A binder for this site on peptidyl-tRNA hydrolase from Delphacidae planthoppers faces a mixed chemical problem. Greasy side chains, which favor burial, lie beside glutamates and lysines, which need water or a polar partner. The binder is a nanobody, with three variable loops (CDR1 to CDR3) on a framework. All structures and binding effects described here are computed predictions, not laboratory measurements.

Target sequence: MASPIIQYVLLRKDLQKKYKYSMGTVIAQVCQACLAANERFKTKPETVQYLKNYQSMPRVILQVDDEKALQQAEELLKSNNLDYHVWVEHPEVQTSIALRPYSESNVEEYMICFKLYK

Starting nanobody: QVQLQESGGGLVQAGGSLRLSCAASGRTFSNKGMGWFRQAPGKEREFVTAIIASGGFTNYADSVKGRFTISRDNAKNTAYLQMNSLKPEDTAVYYCAGPTGRGSVLYEDNFYWGQGTQVTVSS

This is the structural model for those sequences.
């Protein structure tokens, strides 16, 4: 079976505690990061295919504990030439990273390093 | 198809050390990430640590950071977990995990799991 195209997001776990974000604000970080990544990488074939199939756009939200963990995750993505967007919430809070859509099998080896956001 | 076999578990006194091994057979995992998870009685399986194929990035659960070290020997298709300063709370069945390559929207379906090895830390 062909590997599905999935969009992974790394989301900071400490946003409500540290910045008093509401649940809605935390959820918005995921949405904003994904929209930005999709626009930034809109010409990539996997992004085109993912968005064309708009009735089935799977997404997995993974956890990082704080800003340092998010920065370490970015270094992993950068050093392995993965395409992503870091969302910065006003005024200067890095909240999340959305990868562009990828065939899951091509990125699962990196995603094993992060647990599901719960 | 990949088979993962954990070894090195056992009984140890608090403050002691153990080294777990995870040997992969059937296919090389030299270009695959690897992880360790654990499950204590009555609890859900939890992330412990993971390492990417190159060995250049590792991640650790806060509860083990500074005490546990993951490493890999790609020539031997083996990953290791060095566990130091063990605490009774580390008592669990430890599972090795590696990616399947099949691709699934269900996150845990993307990993092969070993049979597990018991680690018991007595006070």
């Amino acid at each position: 079976m062909a590997s599905p195209i999935i969009q992974y997001v790394l989301l900071r776990k400490d946003l409500q505690k540290k910045y008093k974000y509401s649940m809605g604000t935390v959820i918005a970080q995921v949405c904003q990061a994904c929209l930005a990544a999709n626009e930034r990488f809109k010409t990539k074939p996997e992004t085109v295919q993912y968005l064309k199939n708009y009735q089935s756009m799977p997404r997995v939200i993974l956890q990082v504990d704080d800003e340092k963990a998010l920065q370490q995750a970015e270094e992993l993505l950068k050093s392995n030439n993965l395409d992503y967007h870091v969302w910065v919430e006003h005024p200067e809070v890095q909240t999340s990273i959305a990868l562009r859509p990828y065939s899951e099998s091509n990125v699962e080896e990196y995603m094993i390093c992060f647990k599901l956001y719960k | 198809q990949v088979q993962l076999q954990e070894s090195g578990g056992g009984l140890v006194q608090a403050g002691g050390s153990l080294r777990l091994s995870c040997a992969a057979s059937g296919r090389t995992f030299s270009n695959k990430g690897m992880g360790w998870f654990r499950q204590a009685p009555g609890k859900e399986r939890e992330f412990v640590t993971a390492i990417i194929a190159s060995g250049g990035f590792t991640n650790y659960a806060d509860s083990v950071k500074g005490r546990f070290t993951i490493s890999r020997d790609n020539a031997k298709n083996t990953a290791y977990l060095q566990m130091n300063s063990l605490k009774p709370e580390d008592t669990a069945v430890y599972y090795c995990a590696g990616p399947t390559g099949r691709g699934s929207v269900l996150y845990e379906d993307n990993f092969y799991w070993g049979q597990g090895t018991q680690v018991t830390v007595s006070s």

Numbering runs sequentially along each chain, without an antibody scheme. Edited residues always belong to the binder.

## Trial 1: Positions 101 and 102

CDR3 receives proline in place of Gly101, whose backbone hydrogen-bonds to target Glu108, and lysine in place of Arg102, which grazes target Ser3 and Glu108. The pair is expected to reduce affinity, and the binding pose becomes uncertain. Proline lacks an amide hydrogen and restricts the backbone, either of which could disturb that bond.

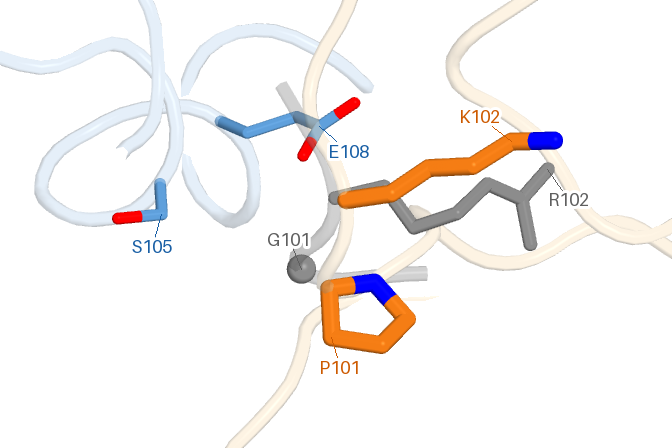
Proline in place of Gly101 and lysine in place of Arg102 near target Ser105 and Glu108, with old side chains gray, new ones orange and target residues blue. In every panel, a dashed line is a polar contact in that particular model; the description keeps to bonds found in a majority of the models.

## Trial 2: Positions 101 and 107

Alanine goes in place of Gly101, and serine in place of Tyr107, which rests against target Leu62 and Leu116 and hydrogen-bonds to the backbone of Met111 and Phe114. Affinity is expected to fall sharply. No reliable pose emerges, but serine is probably too short and polar to fill the ring's space.

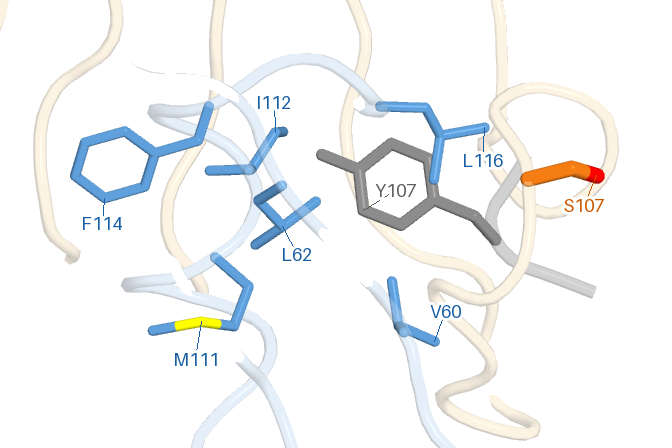
Serine in place of Tyr107, with target Leu62, Met111, Phe114 and Leu116.

## Trial 3: Positions 57 and 101

This trial combines leucine in place of Gly101 with threonine in place of Phe57, a CDR2 residue lying against target Gln72, Leu76, Cys113 and Phe114. It is expected to reduce affinity greatly, leaving the pose unresolved. Threonine offers less nonpolar surface, and position 101 may not accommodate a side chain.

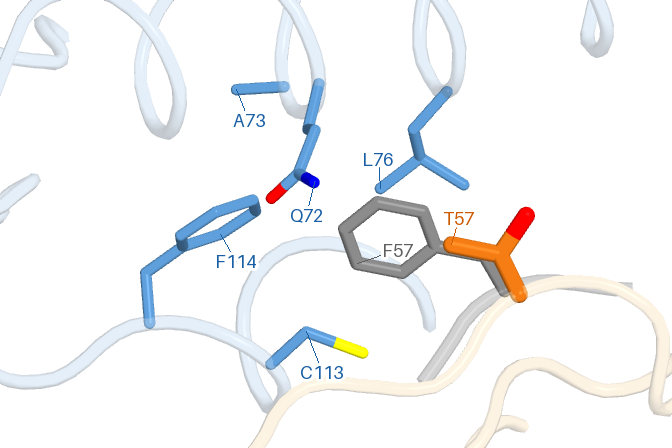
Threonine in place of Phe57, overlaid on the earlier pose near target Gln72, Leu76, Cys113 and Phe114.

## Trial 4: Positions 103 and 104

The edits are proline in place of Gly103 and threonine in place of Ser104. Both original residues brush target Pro4 and Glu104. A large reduction in affinity is expected, with no dependable pose. Such light contacts do not explain it, though proline and branched threonine may constrain the loop's shape.

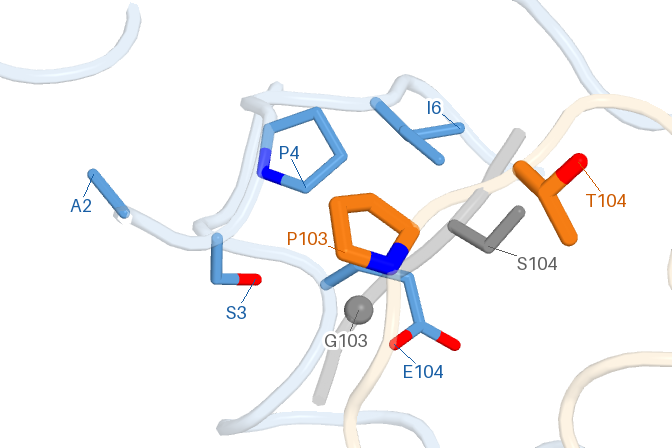
Proline in place of Gly103 and threonine in place of Ser104, overlaid on the earlier pose near target Pro4, Ile6 and Glu104.

## Trial 5: Positions 52, 101 and 107

Threonine goes in place of Ile52, which touches target Leu76. With it come tyrosine in place of Gly101, by target Glu108, and phenylalanine in place of Tyr107, by target Leu62 and Leu116. The combination is expected to reduce affinity markedly. The pose is uncertain and the edits cannot be separated, but every variant lacking Gly101 has lost ground.

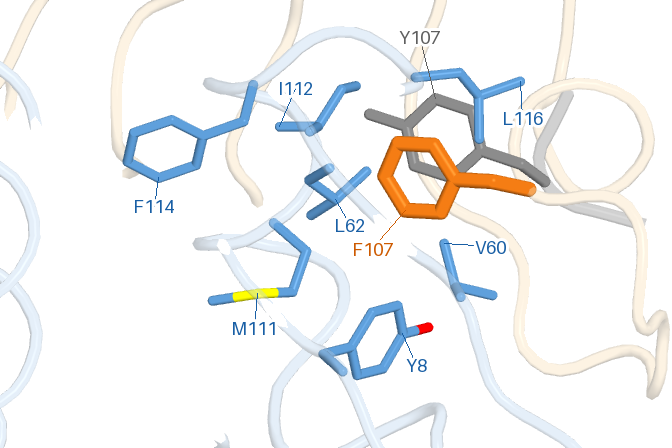
Phenylalanine in place of Tyr107, with target Tyr8, Val60, Leu62, Met111 and Leu116.

## Trial 6: Positions 105 and 111

Aspartate goes in place of Val105, which meets target Pro4 and Pro58, and tryptophan in place of Phe111, which meets target Ile112. Affinity is expected to drop steeply, and the binder has no convincing placement. Burying a charge against prolines may be costly, and the larger ring may not fit.

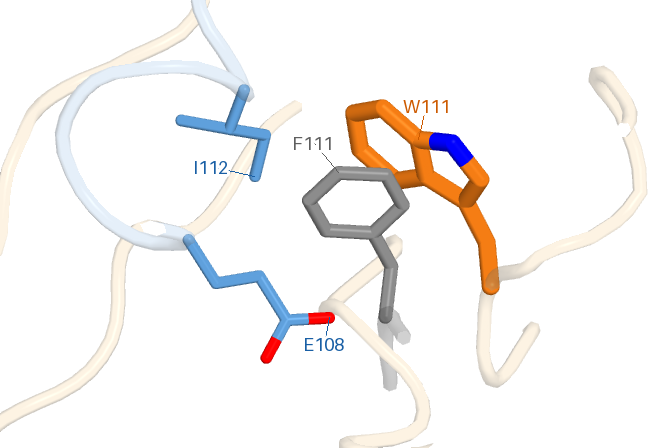
Tryptophan in place of Phe111, with target Glu108 and Ile112.

## Trial 7: Positions 50, 99 and 107

Here methionine goes in place of Ala50, beside target Ile112 and Cys113, and phenylalanine in place of Pro99, beside target Glu108 and Glu109. Isoleucine in place of Tyr107 alters the side chain facing target Leu62 and Leu116. These edits are expected to reduce affinity greatly. The pose is unclear, but crowding at 50 and 99 and lost ring contact at 107 are plausible causes.

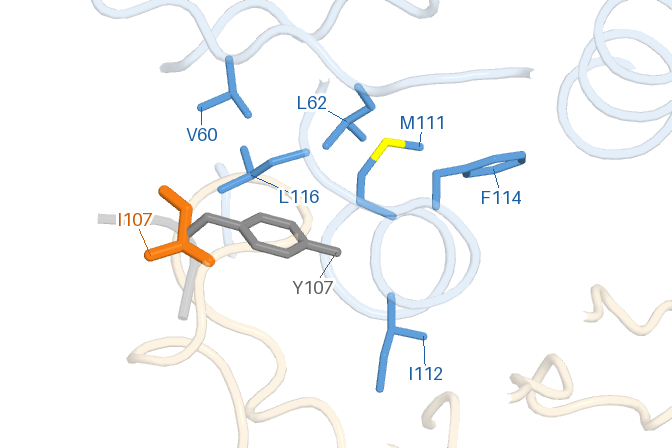
Isoleucine in place of Tyr107, overlaid on the earlier pose near target Leu62, Met111 and Leu116.

## Trial 8: Positions 100, 106 and 107

CDR3 takes glycine in place of Thr100, which skims target Glu108, and asparagine in place of Leu106, which has no steady partner. It also takes phenylalanine in place of Tyr107, removing the hydroxyl that bonds to the target backbone. The set is expected to enhance affinity greatly, and all three edits enter the best design so far.

The Gly100 backbone now hydrogen-bonds to target Glu108, while Asn106 stays clear of the target. Phe107 nestles among target Tyr8, Val60, Leu62, Met111 and Leu116. A plain ring may settle better into this hydrophobic pocket, and glycine may let the loop adjust. The same phenylalanine appeared in trial 5, so its companions evidently matter.

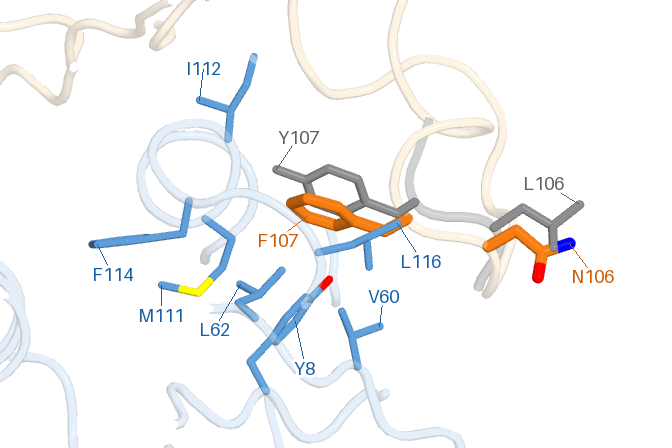
Phenylalanine in place of Tyr107 and asparagine in place of Leu106, with target Tyr8, Val60, Leu62, Met111 and Leu116.

## Trial 9: Positions 105 and 107

Leucine goes in place of both Val105, which touches target Pro58, and the pocket residue Phe107. This is expected to reduce affinity severely. Leu105 still meets Pro58, but Leu107 retains only Met111, and binder Asn110 no longer rests against target Glu104. Hydrophobicity alone seems insufficient without the ring's reach.

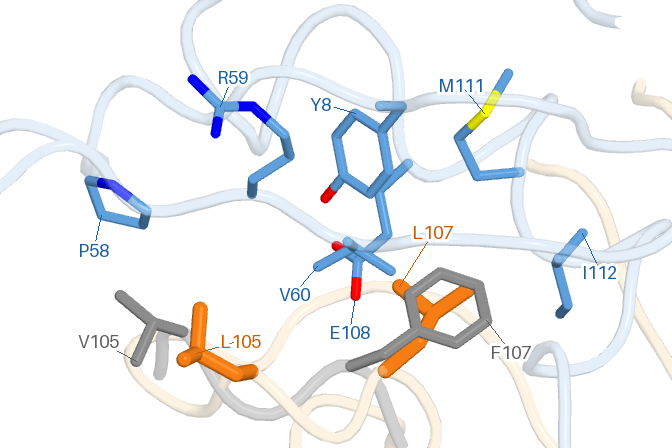
Leucines in place of Phe107 and Val105, with target Tyr8, Pro58, Val60 and Met111.

## Trial 10: Positions 104 and 111

Isoleucine in place of Ser104, which grazes target Pro4 and Ile6, accompanies tryptophan in place of Phe111, against target Ile112. Expected affinity falls a long way, and no trustworthy pose remains. Both edits add bulk where there may be little room.

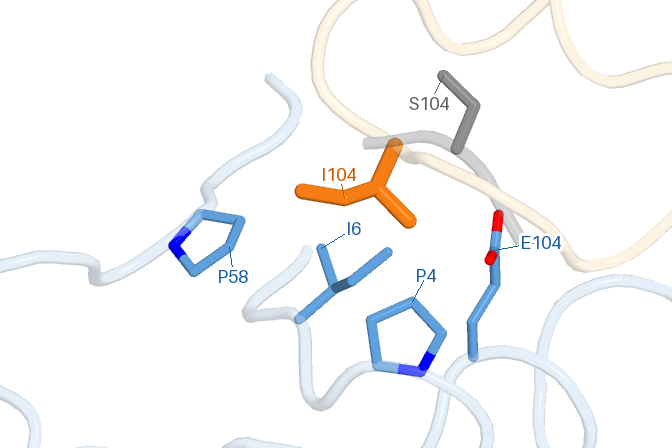
Isoleucine in place of Ser104, with target Pro4, Ile6, Pro58 and Glu104.

## Trial 11: Positions 50 and 57

CDR2 gets tryptophan in place of Ala50 and aspartate in place of Phe57. Both originals touch target Cys113, and Phe57 also covers Gln72, Leu76 and Phe114. The pair is expected to reduce affinity strongly, with the pose in doubt. Tryptophan may collide with the target, while aspartate brings charge to a largely nonpolar patch.

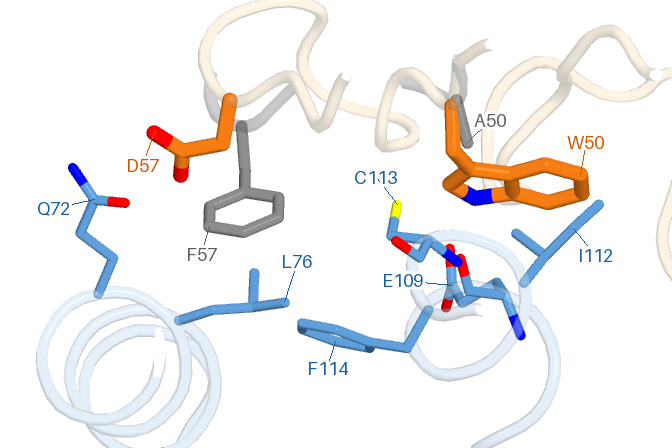
Aspartate in place of Phe57 and tryptophan in place of Ala50, overlaid on the earlier pose near target Leu76, Ile112, Cys113 and Phe114.

## Trial 12: Positions 31, 99 and 103

Arginine goes in place of Asn31 in CDR1, and aspartate in place of Gly103; the originals lightly touch target Glu109 and Pro4, respectively. Tryptophan goes in place of Pro99, against target Glu108 and Glu109. Affinity is expected to decline sharply, without a settled pose. Losing both proline and glycine may reshape CDR3, outweighing any attraction between arginine and Glu109.

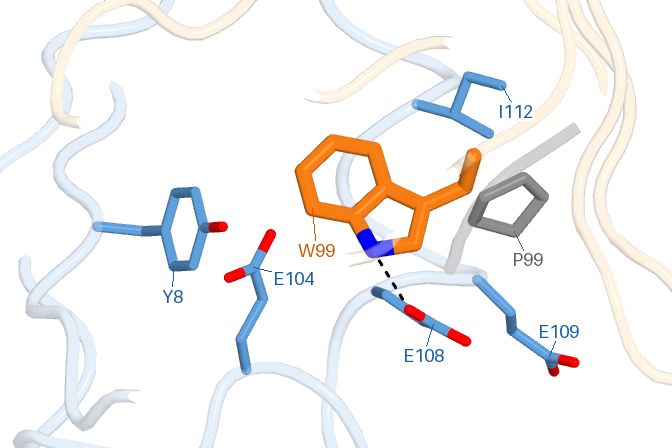
Tryptophan in place of Pro99, with target Glu108, Glu109 and Ile112.

## Trial 13: Positions 50, 104 and 111

This trial puts tyrosine in place of Ala50, arginine in place of Ser104 and tryptophan in place of Phe111. The originals meet target Cys113, the fringe of Pro4 and Ile6, and Ile112, respectively. A large loss of affinity is expected. The pose is unreliable, but earlier enlargements at each position also accompanied losses, suggesting tight quarters.

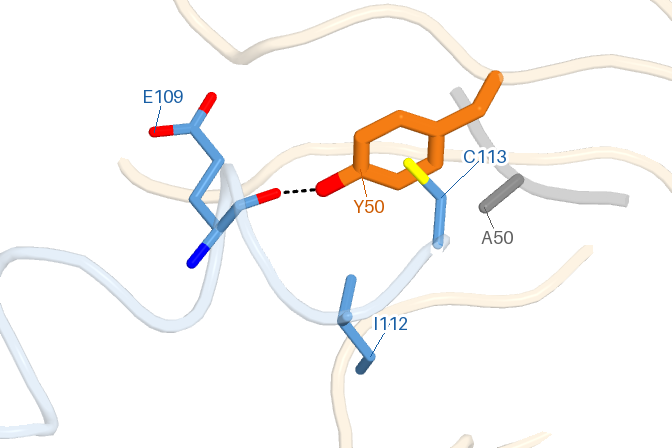
Tyrosine in place of Ala50, with target Glu109, Ile112 and Cys113.

## Trial 14: Positions 52 and 102

Threonine in place of Ile52, which touches target Leu76, joins lysine in place of Arg102, now without a steady partner. The pair is expected to enhance affinity and is carried forward. Thr52 still meets Leu76 and Lys102 stays unengaged, so contacts do not explain the gain. Both edits previously lost alongside replacements of Gly101, which casts further suspicion on those replacements.

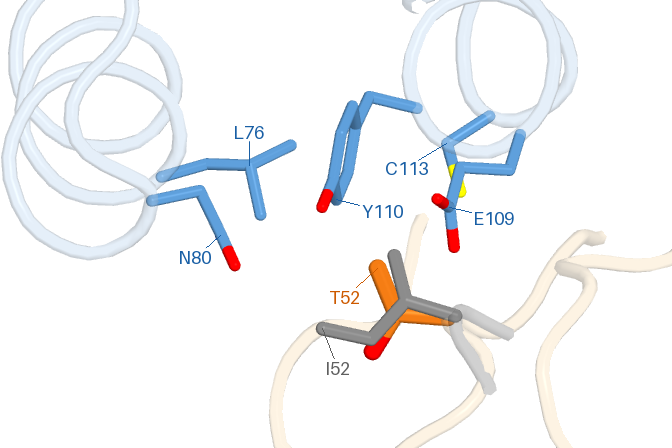
Threonine in place of Ile52, with target Leu76, Glu109 and Cys113.

## Trial 15: Positions 54 and 105

Aspartate goes in place of Ser54, which makes no lasting target contact, and threonine in place of Val105, against target Pro4 and Pro58. Affinity is expected to rise, and both edits join the best design so far. Asp54 finds no partner, while Thr105 keeps both prolines, probably because it shares valine's shape. The source of the gain is unclear.

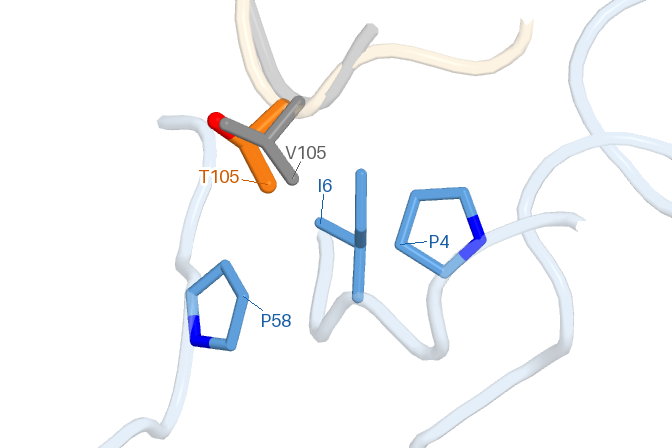
Threonine in place of Val105, with target Pro4, Ile6 and Pro58.

## Trial 16: Positions 52 and 107

Valine goes in place of Thr52, now only brushing target Leu76 and Cys113, and isoleucine in place of Phe107 in the pocket. These edits are expected to reduce affinity greatly.

Val52 rests on target Leu76, but Ile107 keeps only Leu62 and Met111. Binder Lys32 and Thr105 lose target Glu109 and Pro4, respectively. New backbone hydrogen bonds from binder Gly101 and Gly103 to target Glu108 and Glu104 apparently cannot offset an underfilled pocket.

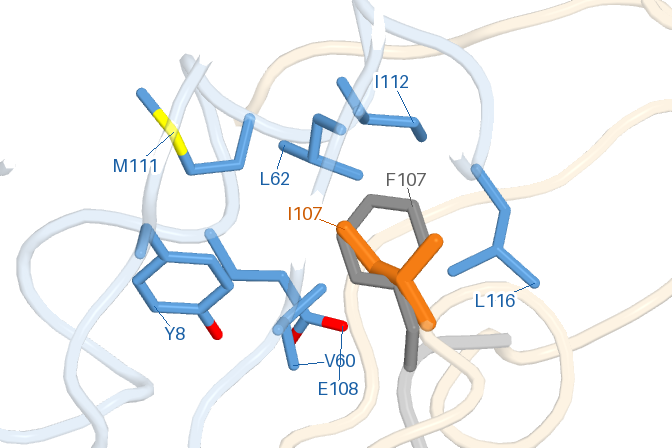
Isoleucine in place of Phe107, with target Tyr8, Val60, Leu62, Met111 and Leu116.

## What the predictions favor

The overall best design comes from trial 15 and carries Thr52, Asp54, Gly100, Lys102, Thr105, Asn106 and Phe107. Its modelled interface is confident, and it is expected to bind far more strongly than the start.

Final nanobody: QVQLQESGGGLVQAGGSLRLSCAASGRTFSNKGMGWFRQAPGKEREFVTAITADGGFTNYADSVKGRFTISRDNAKNTAYLQMNSLKPEDTAVYYCAGPGGKGSTNFEDNFYWGQGTQVTVSS

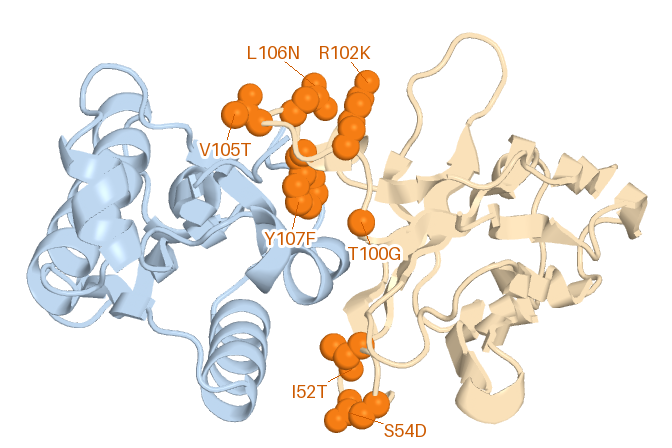
The final complex, with the target pale blue, the binder pale orange and side chains that differ from the start as orange spheres.

The predictions favor aromatic rings on the target's nonpolar patches. Binder Phe107 fills the pocket around target Tyr8, Val60, Leu62, Met111 and Leu116. Phe57 covers target Leu76 and Phe114, Phe111 covers target Ile112, and framework Phe47 lies against target Cys113 and Lys115.

Around these rings, compact residues fare best: Ala50 by target Cys113, Pro99 and Gly100 by target Glu108, and Thr105 by target Pro4 and Pro58. Glycines at 101 and 103 likely preserve the loop's shape. Binder Asn59 hydrogen-bonds to the target's Cys113 backbone and Asn110 to target Glu104, while binder Lys65 forms a salt bridge with target Asp65.

Because edits always came in groups, advice on any single position is an inference. The predictions argue against giving up the ring at 57 or 107, adding bulk at 50, 99, 104 or 111, replacing Gly101 or Gly103, and placing charge against the nonpolar patches.